Substitutions in a nanobody against an M15 family metallopeptidase

The target is an M15 family metallopeptidase, or possibly one domain of it. The site of interest is formed mostly by helices and loops, and mixes charged, polar and hydrophobic side chains.

Target sequence: MTQYSLEQLTGLSQTHLTTMLVGKKEFSIHQDVKAPLNELIRDAQVNGFDFSIASSFRDYHRQAMIWNAKFRGERPILDSHSQPLDSAKLNDLEKIHAIMRWSALPGASRHHWGCELDVYARNLLPQDTQLQLEPWEYHTGHQAEFNLWLTEAMPKFGFYRPYQHDLGGVAIEPWHISHIDTGRDMLEQLSIDKLQQTWHNYPFLGVESISQHAESLYNRYISNITVA

Starting binder, a nanobody of 122 residues: EVQLVESGGGLVQPGGSLRLSCAASGFNFSYADMAWYRQAPGKGRELVAGIGPGGFTNYADSVKGRFTISRDNAKNTLYLQMNSLRPEDTAVYYCAALDMHGPSDGAFALYWGQGTLVTVSS

This is the structural model for those sequences.
Amino acid sequence: MTQYSLEQLTGLSQTHLTTMLVGKKEFSIHQDVKAPLNELIRDAQVNGFDFSIASSFRDYHRQAMIWNAKFRGERPILDSHSQPLDSAKLNDLEKIHAIMRWSALPGASRHHWGCELDVYARNLLPQDTQLQLEPWEYHTGHQAEFNLWLTEAMPKFGFYRPYQHDLGGVAIEPWHISHIDTGRDMLEQLSIDKLQQTWHNYPFLGVESISQHAESLYNRYISNITVA
Amino acid sequence: EVQLVESGGGLVQPGGSLRLSCAASGFNFSYADMAWYRQAPGKGRELVAGIGPGGFTNYADSVKGRFTISRDNAKNTLYLQMNSLRPEDTAVYYCAALDMHGPSDGAFALYWGQGTLVTVSS
């Protein structure tokens, strides 16, 4: 079992990642994910999908900027039905829970590991449309056929959706796939203590309240995922 | 092409002041979240201050009351006024831009500048 450093687990280091070309863009991907992802991409192509990555590795600082933008109320926070909330009416803990339905805490994002991918079919995206990564795009919208294929195909290549079911934590994310073995290994090595250490050195908005409630937040949003 | 170019770093004595600038191009500056991060030798990169498109600001506790972040949308420029500098403020300071296409975490484009060195030493 590979032993990951605190920095690798929390998105502060990418020394365990390699570069992979997908379409015309390069991405940082976990070393063990490159081969099975290539096979999934080839299967997508045979089935008429231009398999593309919207997001893969995300460093700690990017996750902190995303978190802070939502916590400041300058970017929308969505409810469980993908509708904007009025964050000005929420206290800090309510706001934290609302953000965590869709967004990871800095340091606790699965995207820090390099085995998590937000995916879409580029050829199904309408011209002059930006992908929003919202459930409607995948359930009834332009990504619906890709979503159906992906659901059937990805287990054959060792991928699954950690947010396939709404277990009361992170909402359903049809775009988000994970390499089973790598994601399981890195989740098992993450811990509340490691997060608390990282948050002390690299604080973000709301971190005091989050630290006070770290065990319940960890149990509800971080470890509470669909089992592959 | 997106570019973020920092300037204004240098050597300063404790208690002194510096003003950092970040010239931005290649994206819609007026709608982006902007931030200053810093990285001291042997440490990870940490948030110093952030500022949203509407002017809402946030600061790391270690710089509150001493540093002021600001933006000039007409000039596409981000600023950091650093007063009462201390040796522990020594770091490379990075301009960062979060250019958001939508509310989902994956609908963000993050850009970094090359950094400007600030050394606080007697």

Every structure and binding effect described here is computed, not measured. Residues are numbered sequentially along each chain, without an antibody numbering scheme. Each variant is built from, and compared with, the working design, meaning the best one so far.

At the start, most contacts come from the binder's third recognition loop, CDR3. Its Asp105 forms salt bridges with target Arg58 and Lys70, while its Met100, His101 and Pro103 rest against target loops. Binder Tyr31 in CDR1 reaches target Arg75, and binder Phe56 in CDR2 lies against target Arg72.

For arginine in place of binder Asp105, the predicted outcome is a loss of binding relative to the start. Besides its salt bridges, the aspartate hydrogen-bonds to target Gln63 and Ser103. The variant cannot be placed reliably, but a positive charge beside target Arg58 and Lys70 would plausibly be repelled. Asp105 stays.

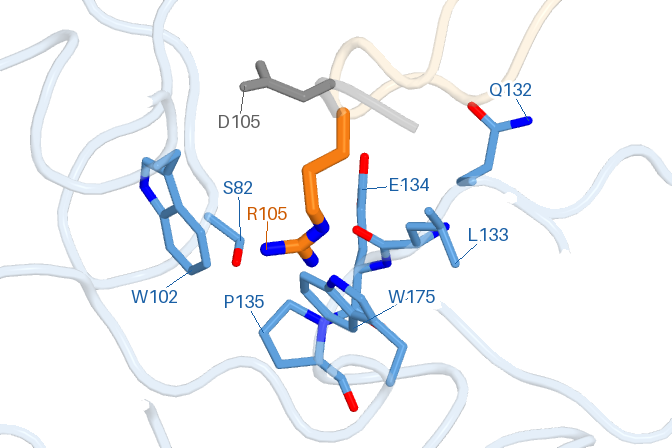
Arginine (orange) in place of binder Asp105 (gray), overlaid on the earlier pose, with target residues including Trp102, Glu134 and Trp175 in blue. Only one of the repeated predictions is pictured each time, with dashes for its possible hydrogen bonds; the text follows the consensus of the predictions, so the two can differ.

If the binder is given threonine in place of Gly52 and aspartate in place of Asn58, it is expected to bind better. Gly52 only grazes target Glu74, whereas threonine packs against it and forms a hydrogen bond. Binder position 58, previously without a steady partner, now brushes target His61, Ala64 and Met65. Elsewhere, binder Asp33 gains a salt bridge to target Arg62. Both substitutions are kept, and their contributions cannot be separated.

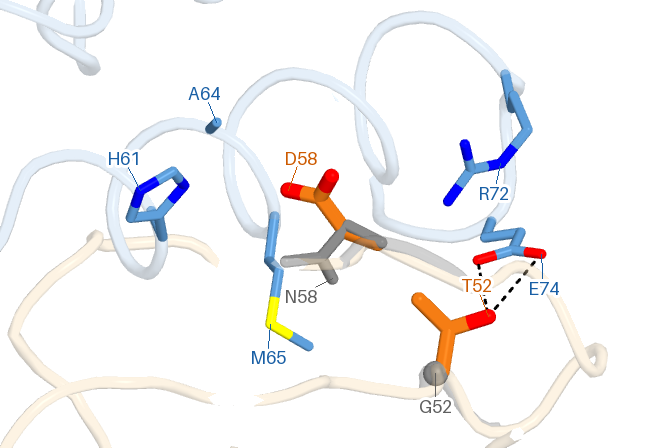
Threonine and aspartate at binder positions 52 and 58, in the new pose, with target His61, Met65 and Glu74.

Carrying glutamine in place of Asp33 and tyrosine in place of Gly54, the binder is greatly impaired in predicted binding. No dependable model of the complex emerges. Neutral glutamine cannot reproduce the salt bridge to target Arg62, and tyrosine may crowd target Glu74, which the glycine just reaches. Either could be responsible, and both are dropped.

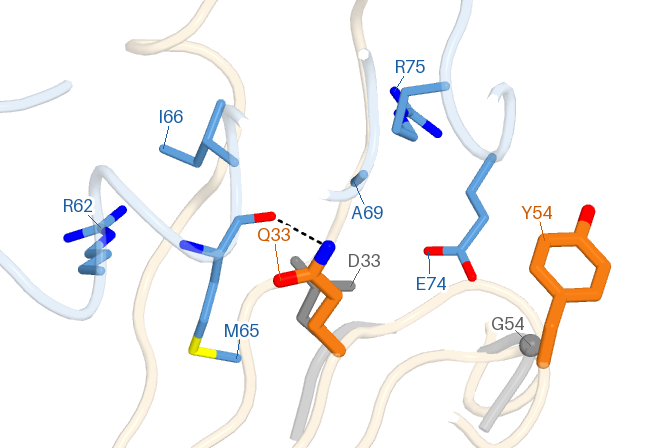
Glutamine and tyrosine at binder positions 33 and 54, with target Arg62, Met65 and Glu74.

The variant with glutamine in place of Phe56 and methionine in place of Ser104 is predicted to bind far less strongly. In the working design, the phenylalanine lies against target Arg72 and Glu74, and the serine skims target Gln132, Leu133 and Trp175. Methionine may be too long for that spot, though without a trustworthy pose this is conjecture. Neither is kept.

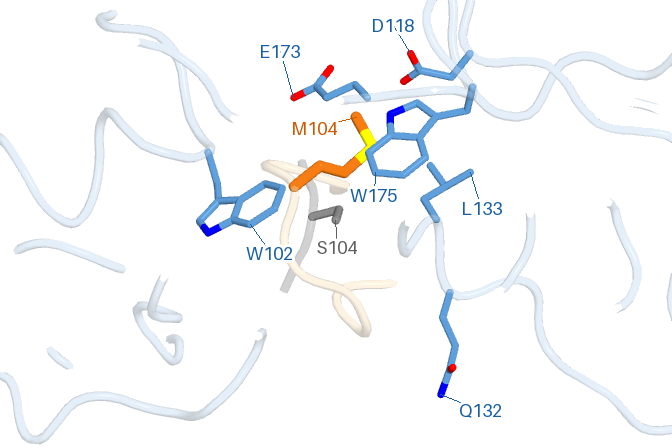
Methionine in place of binder Ser104, with target Gln132, Leu133 and Trp175.

For leucine in place of binder Gly106, the computed outcome is a large loss. The glycine lightly contacts target Ala54, Ser55, Arg58, Asp118 and Leu133, and the variant finds no convincing placement. This lone substitution suggests that there is little room for a side chain, or that the loop needs a backbone shape that glycine adopts easily. Gly106 stays.

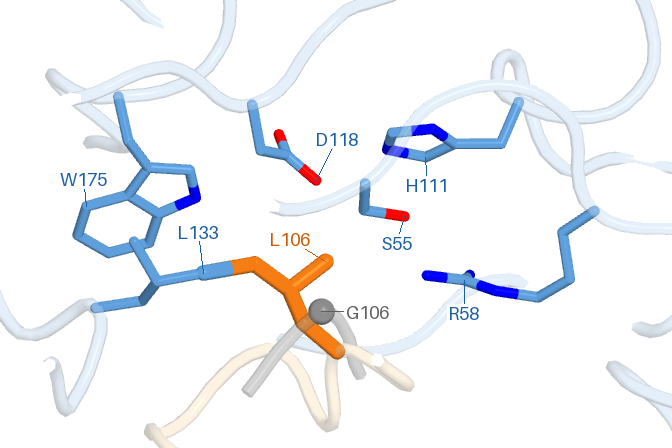
Leucine in place of binder Gly106, with target Ser55, Arg58 and Asp118.

Given aspartate in place of both Pro53 and Met100, and arginine in place of Ser104, the binder is expected to bind much worse. The proline has no steady partner, the methionine rests on target Arg75, and the serine makes only glancing contacts. The new geometry is uncertain, so lost packing, an altered loop shape and the bulk of arginine are all possible causes. The working design stands.

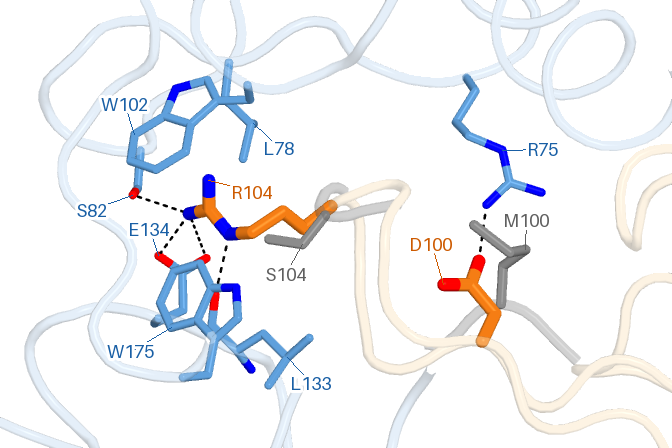
Aspartate and arginine at binder positions 100 and 104, with target Arg75, Leu133 and Trp175.

With leucine in place of Pro103, the binder is improved in modelled binding. Proline packs against target Leu78, and its backbone hydrogen-bonds to target Lys70. Leucine covers both Pro76 and Leu78 of the target, and the backbone bond moves to target Arg75. The broader hydrophobic contact may outweigh losses elsewhere, including the salt bridge from binder Asp105 to target Arg58. Leu103 is carried forward.

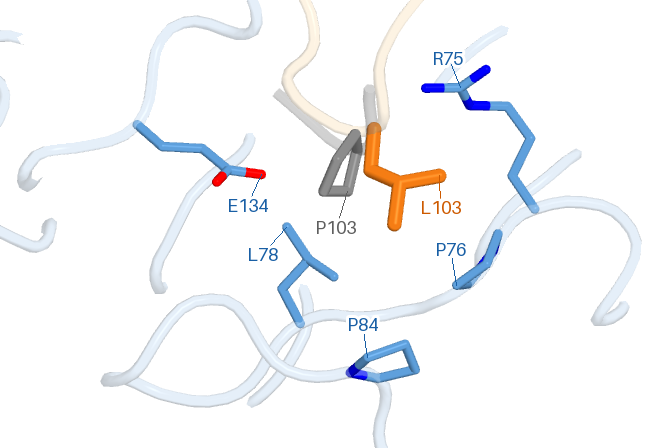
Leucine in place of binder Pro103, with target Arg75, Pro76 and Leu78.

The variant with alanine in place of His101, valine in place of Gly102 and lysine in place of Leu103 is predicted to bind far more weakly. It has no reliable pose, so the clues lie in the old contacts. The histidine packs against target Gln130 and hydrogen-bonds to the backbone of target Leu131, a bond that alanine's side chain cannot make. Lysine would also bring a charge toward target Pro76 and Leu78, both hydrophobic. All three are discarded.

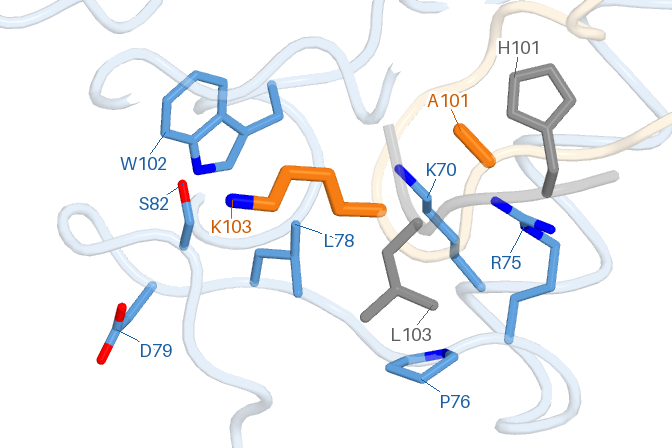
Alanine and lysine at binder positions 101 and 103, overlaid on the earlier pose, with target Arg75, Pro76 and Leu78.

For threonine in place of binder Gly54 and arginine in place of Phe56, the predicted result is a large loss. The glycine's backbone now hydrogen-bonds to target Glu74, and a branched residue might distort that turn. Arginine might be repelled by target Arg72, where the phenylalanine rests. The complex is too uncertain to decide between these, and neither is kept.

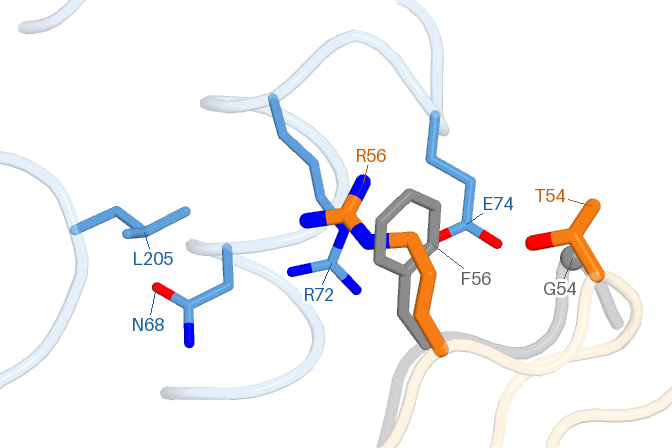
Threonine and arginine at binder positions 54 and 56, overlaid on the earlier pose, with target Arg72 and Glu74.

If the binder receives lysine in place of Gly50, alanine in place of Thr52 and tyrosine in place of Phe108, it is expected to bind much worse. Alanine gives up threonine's hydrogen bond and probably some packing against target Glu74. The other two enlarge residues that only skim the target, the glycine at its Met65 and the phenylalanine at its Ala54, Ser55 and Arg58. Crowding is plausible, but no firm pose confirms it. The set is dropped.

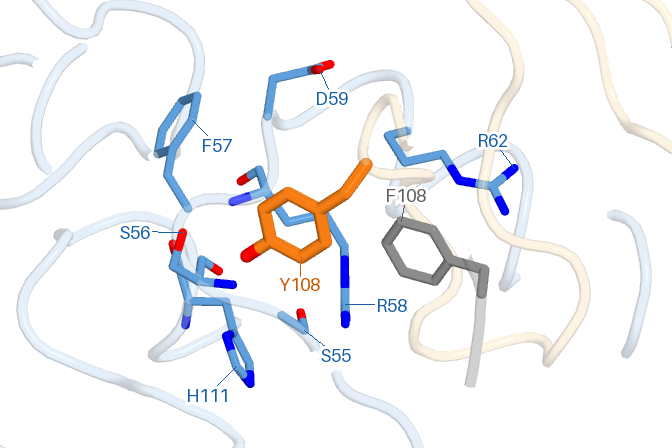
Tyrosine in place of binder Phe108, overlaid on the earlier pose, with target Ser55, Arg58 and Arg62.

Carrying aspartate in place of Ala107, the binder is greatly impaired in computed binding. Alanine packs against target Gln132, whereas aspartate forms salt bridges with target Arg58 and Arg62, and binder Asp33 gains one with target Arg75. However, binder His101 and Ser104 lose hydrogen bonds to the target stretch from Leu131 to Leu133. In this sequence, attractive charge pairs may come at the expense of the loop's other contacts. The variant is set aside.

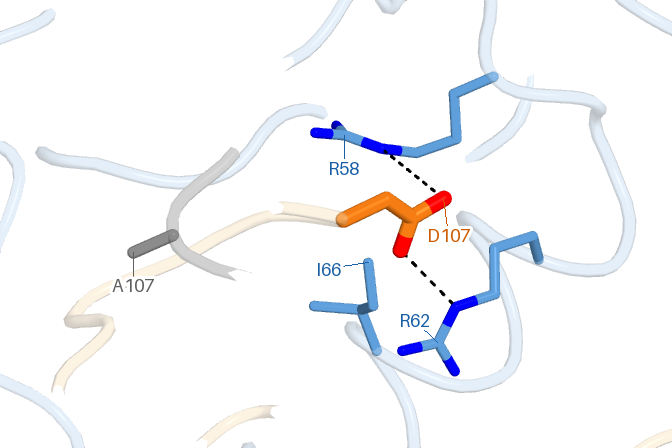
Aspartate in place of binder Ala107, in the new pose, with target Arg58, Arg62 and Ile66.

The variant with glycine in place of Phe56, phenylalanine in place of Leu98 and aspartate in place of Ala107 is predicted to bind far more strongly. The aspartate again pairs with target Arg58 and Arg62, now adding a backbone hydrogen bond to target Ser55. Glycine trades the old ring's packing for a backbone hydrogen bond to target Glu74, and binder Phe98 lies against target Arg62, as the leucine does. Binder Asp58 gains a hydrogen bond to target Asn68, and binder His101 keeps its bond to target Leu131.

All three are carried forward. Since the aspartate alone is unfavorable, one or both companions make the difference, perhaps by letting the binder settle where the salt bridges cost less.

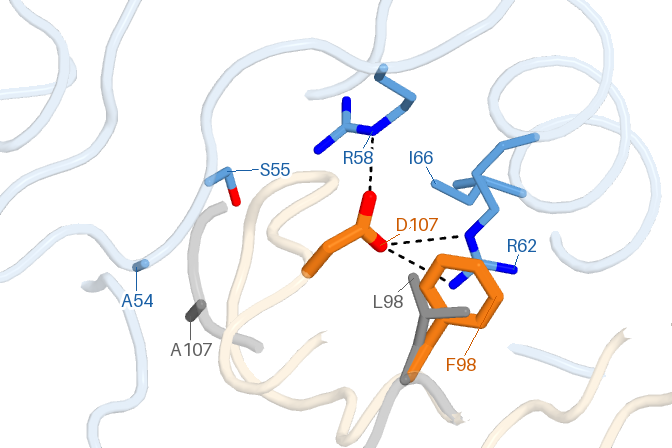
Phenylalanine and aspartate at binder positions 98 and 107, in the new pose, with target Ser55, Arg58 and Arg62.

For tyrosine in place of binder His101 and tryptophan in place of both Asp105 and Leu110, the modelled outcome is a loss. Tyrosine still meets target Gln130 but loses target Leu131 and Gln132. Binder Trp105 makes only faint contacts where aspartate bonds to target Lys70 and Ser103. Binder Trp110 trades a backbone bond to target Lys25 for packing against target Arg58 and Arg62, apparently too little compensation. None is kept.

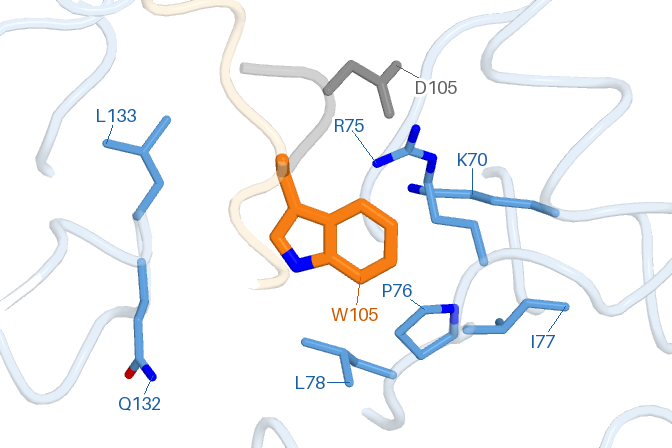
Tryptophan in place of binder Asp105, with target Lys70, Leu78 and Leu133.

Given valine in place of Thr52 and isoleucine in place of Phe108, the binder is expected to bind better. Valine, similar in shape to threonine, keeps the packing against target Glu74, which suggests that the hydrogen bond is dispensable. Isoleucine gives up packing and a backbone bond with target Ala54, but adds target Gln132 to the contacts with Leu131 and Leu133. Both enter the working design, with the credit shared.

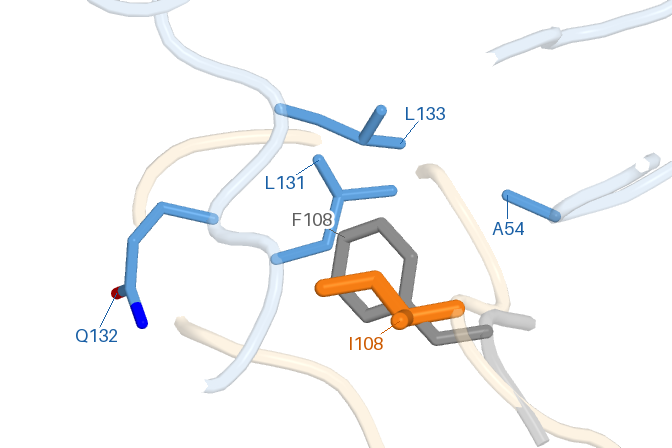
Isoleucine in place of binder Phe108, with target Ala54, Leu131, Gln132 and Leu133.

With phenylalanine in place of Leu103 and valine in place of Ile108, the binder is essentially unchanged in predicted binding. Phenylalanine only brushes target Leu78, where leucine packs, and valine retains target Leu131 but not Gln132 or Leu133. These thinner contacts do not explain the even result. Binder Leu103 and Ile108 stay.

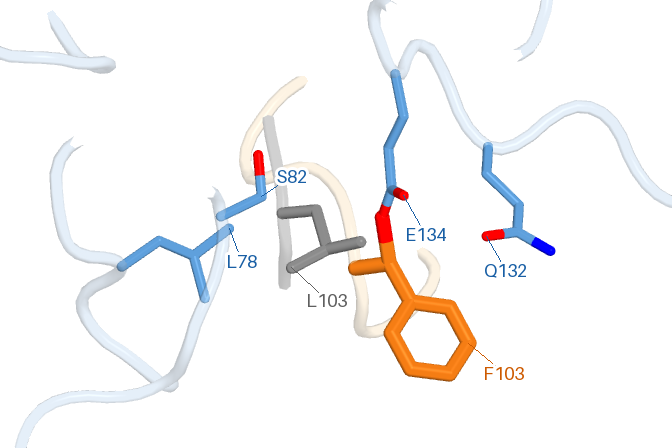
Phenylalanine in place of binder Leu103, with target Leu78, Gln132 and Glu134.

The variant with glutamate in place of Gly102, glycine in place of Ser104 and glutamine in place of Asp105 is predicted to bind more strongly. The first two positions touch the target lightly both before and after. Glutamine leaves the aspartate's partners, including target Gln63, Lys70 and Ser103, to pack against target Trp102, Leu133, Glu134 and Trp175. It also hydrogen-bonds to that glutamate and, backbone to backbone, to target Gln132. The neighboring glycine may permit this rearrangement, although no variant isolates it. All three are kept.

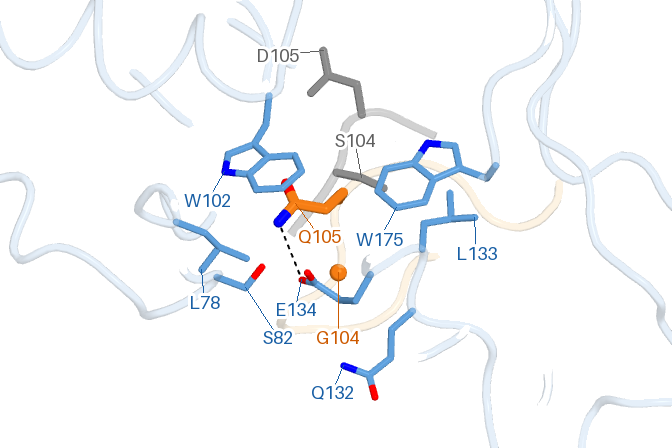
Glycine and glutamine at binder positions 104 and 105, in the new pose, with target Trp102, Glu134 and Trp175.

This design is the best overall, with a confidently modelled interface and far better predicted binding than the start. It differs from the starting binder by Val52, Gly56, Asp58, Phe98, Glu102, Leu103, Gly104, Gln105, Asp107 and Ile108.

Final sequence: EVQLVESGGGLVQPGGSLRLSCAASGFNFSYADMAWYRQAPGKGRELVAGIVPGGGTDYADSVKGRFTISRDNAKNTLYLQMNSLRPEDTAVYYCAAFDMHELGQGDIALYWGQGTLVTVSS

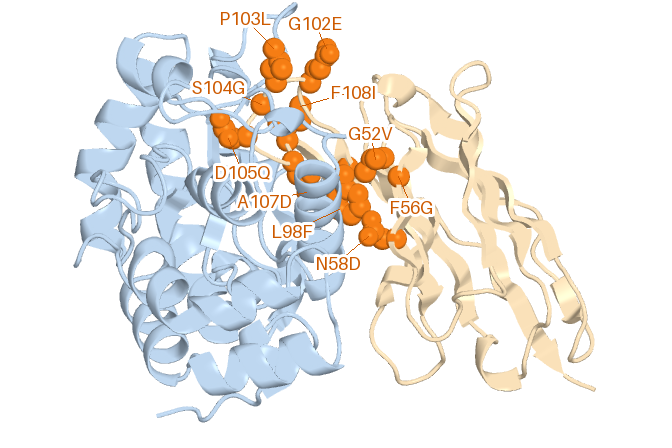
The final complex, with the target pale blue, the binder pale orange and side chains that differ from the start as orange spheres.

The predictions favor a binder that meets this target's arginines with acidic side chains. Binder Asp33 pairs with target Arg62 and Arg75, binder Asp58 with target Arg72, and binder Asp107 with target Arg58 and Arg62, though that last aspartate is favored only in the company of binder Gly56 and Phe98.

Around these charges, they favor hydrophobic packing: binder Val52 on target Ala69 and Glu74, binder Phe98 and Met100 on target Arg62 and Arg75 respectively, and binder Leu103 on target Pro76. The target loop from Gln130 to Glu134 is suited by an aliphatic side chain at binder position 108 and by residues that can both pack and hydrogen-bond, such as binder His101 and Gln105.

The clearest things to avoid in the binder are positive charge at 105 and bulk at 106. Less certainly, because the evidence comes from combined substitutions, the predictions favor keeping positions 50, 54 and 104 small, retaining the acid at 33, and keeping positive charge away from 56 and 103.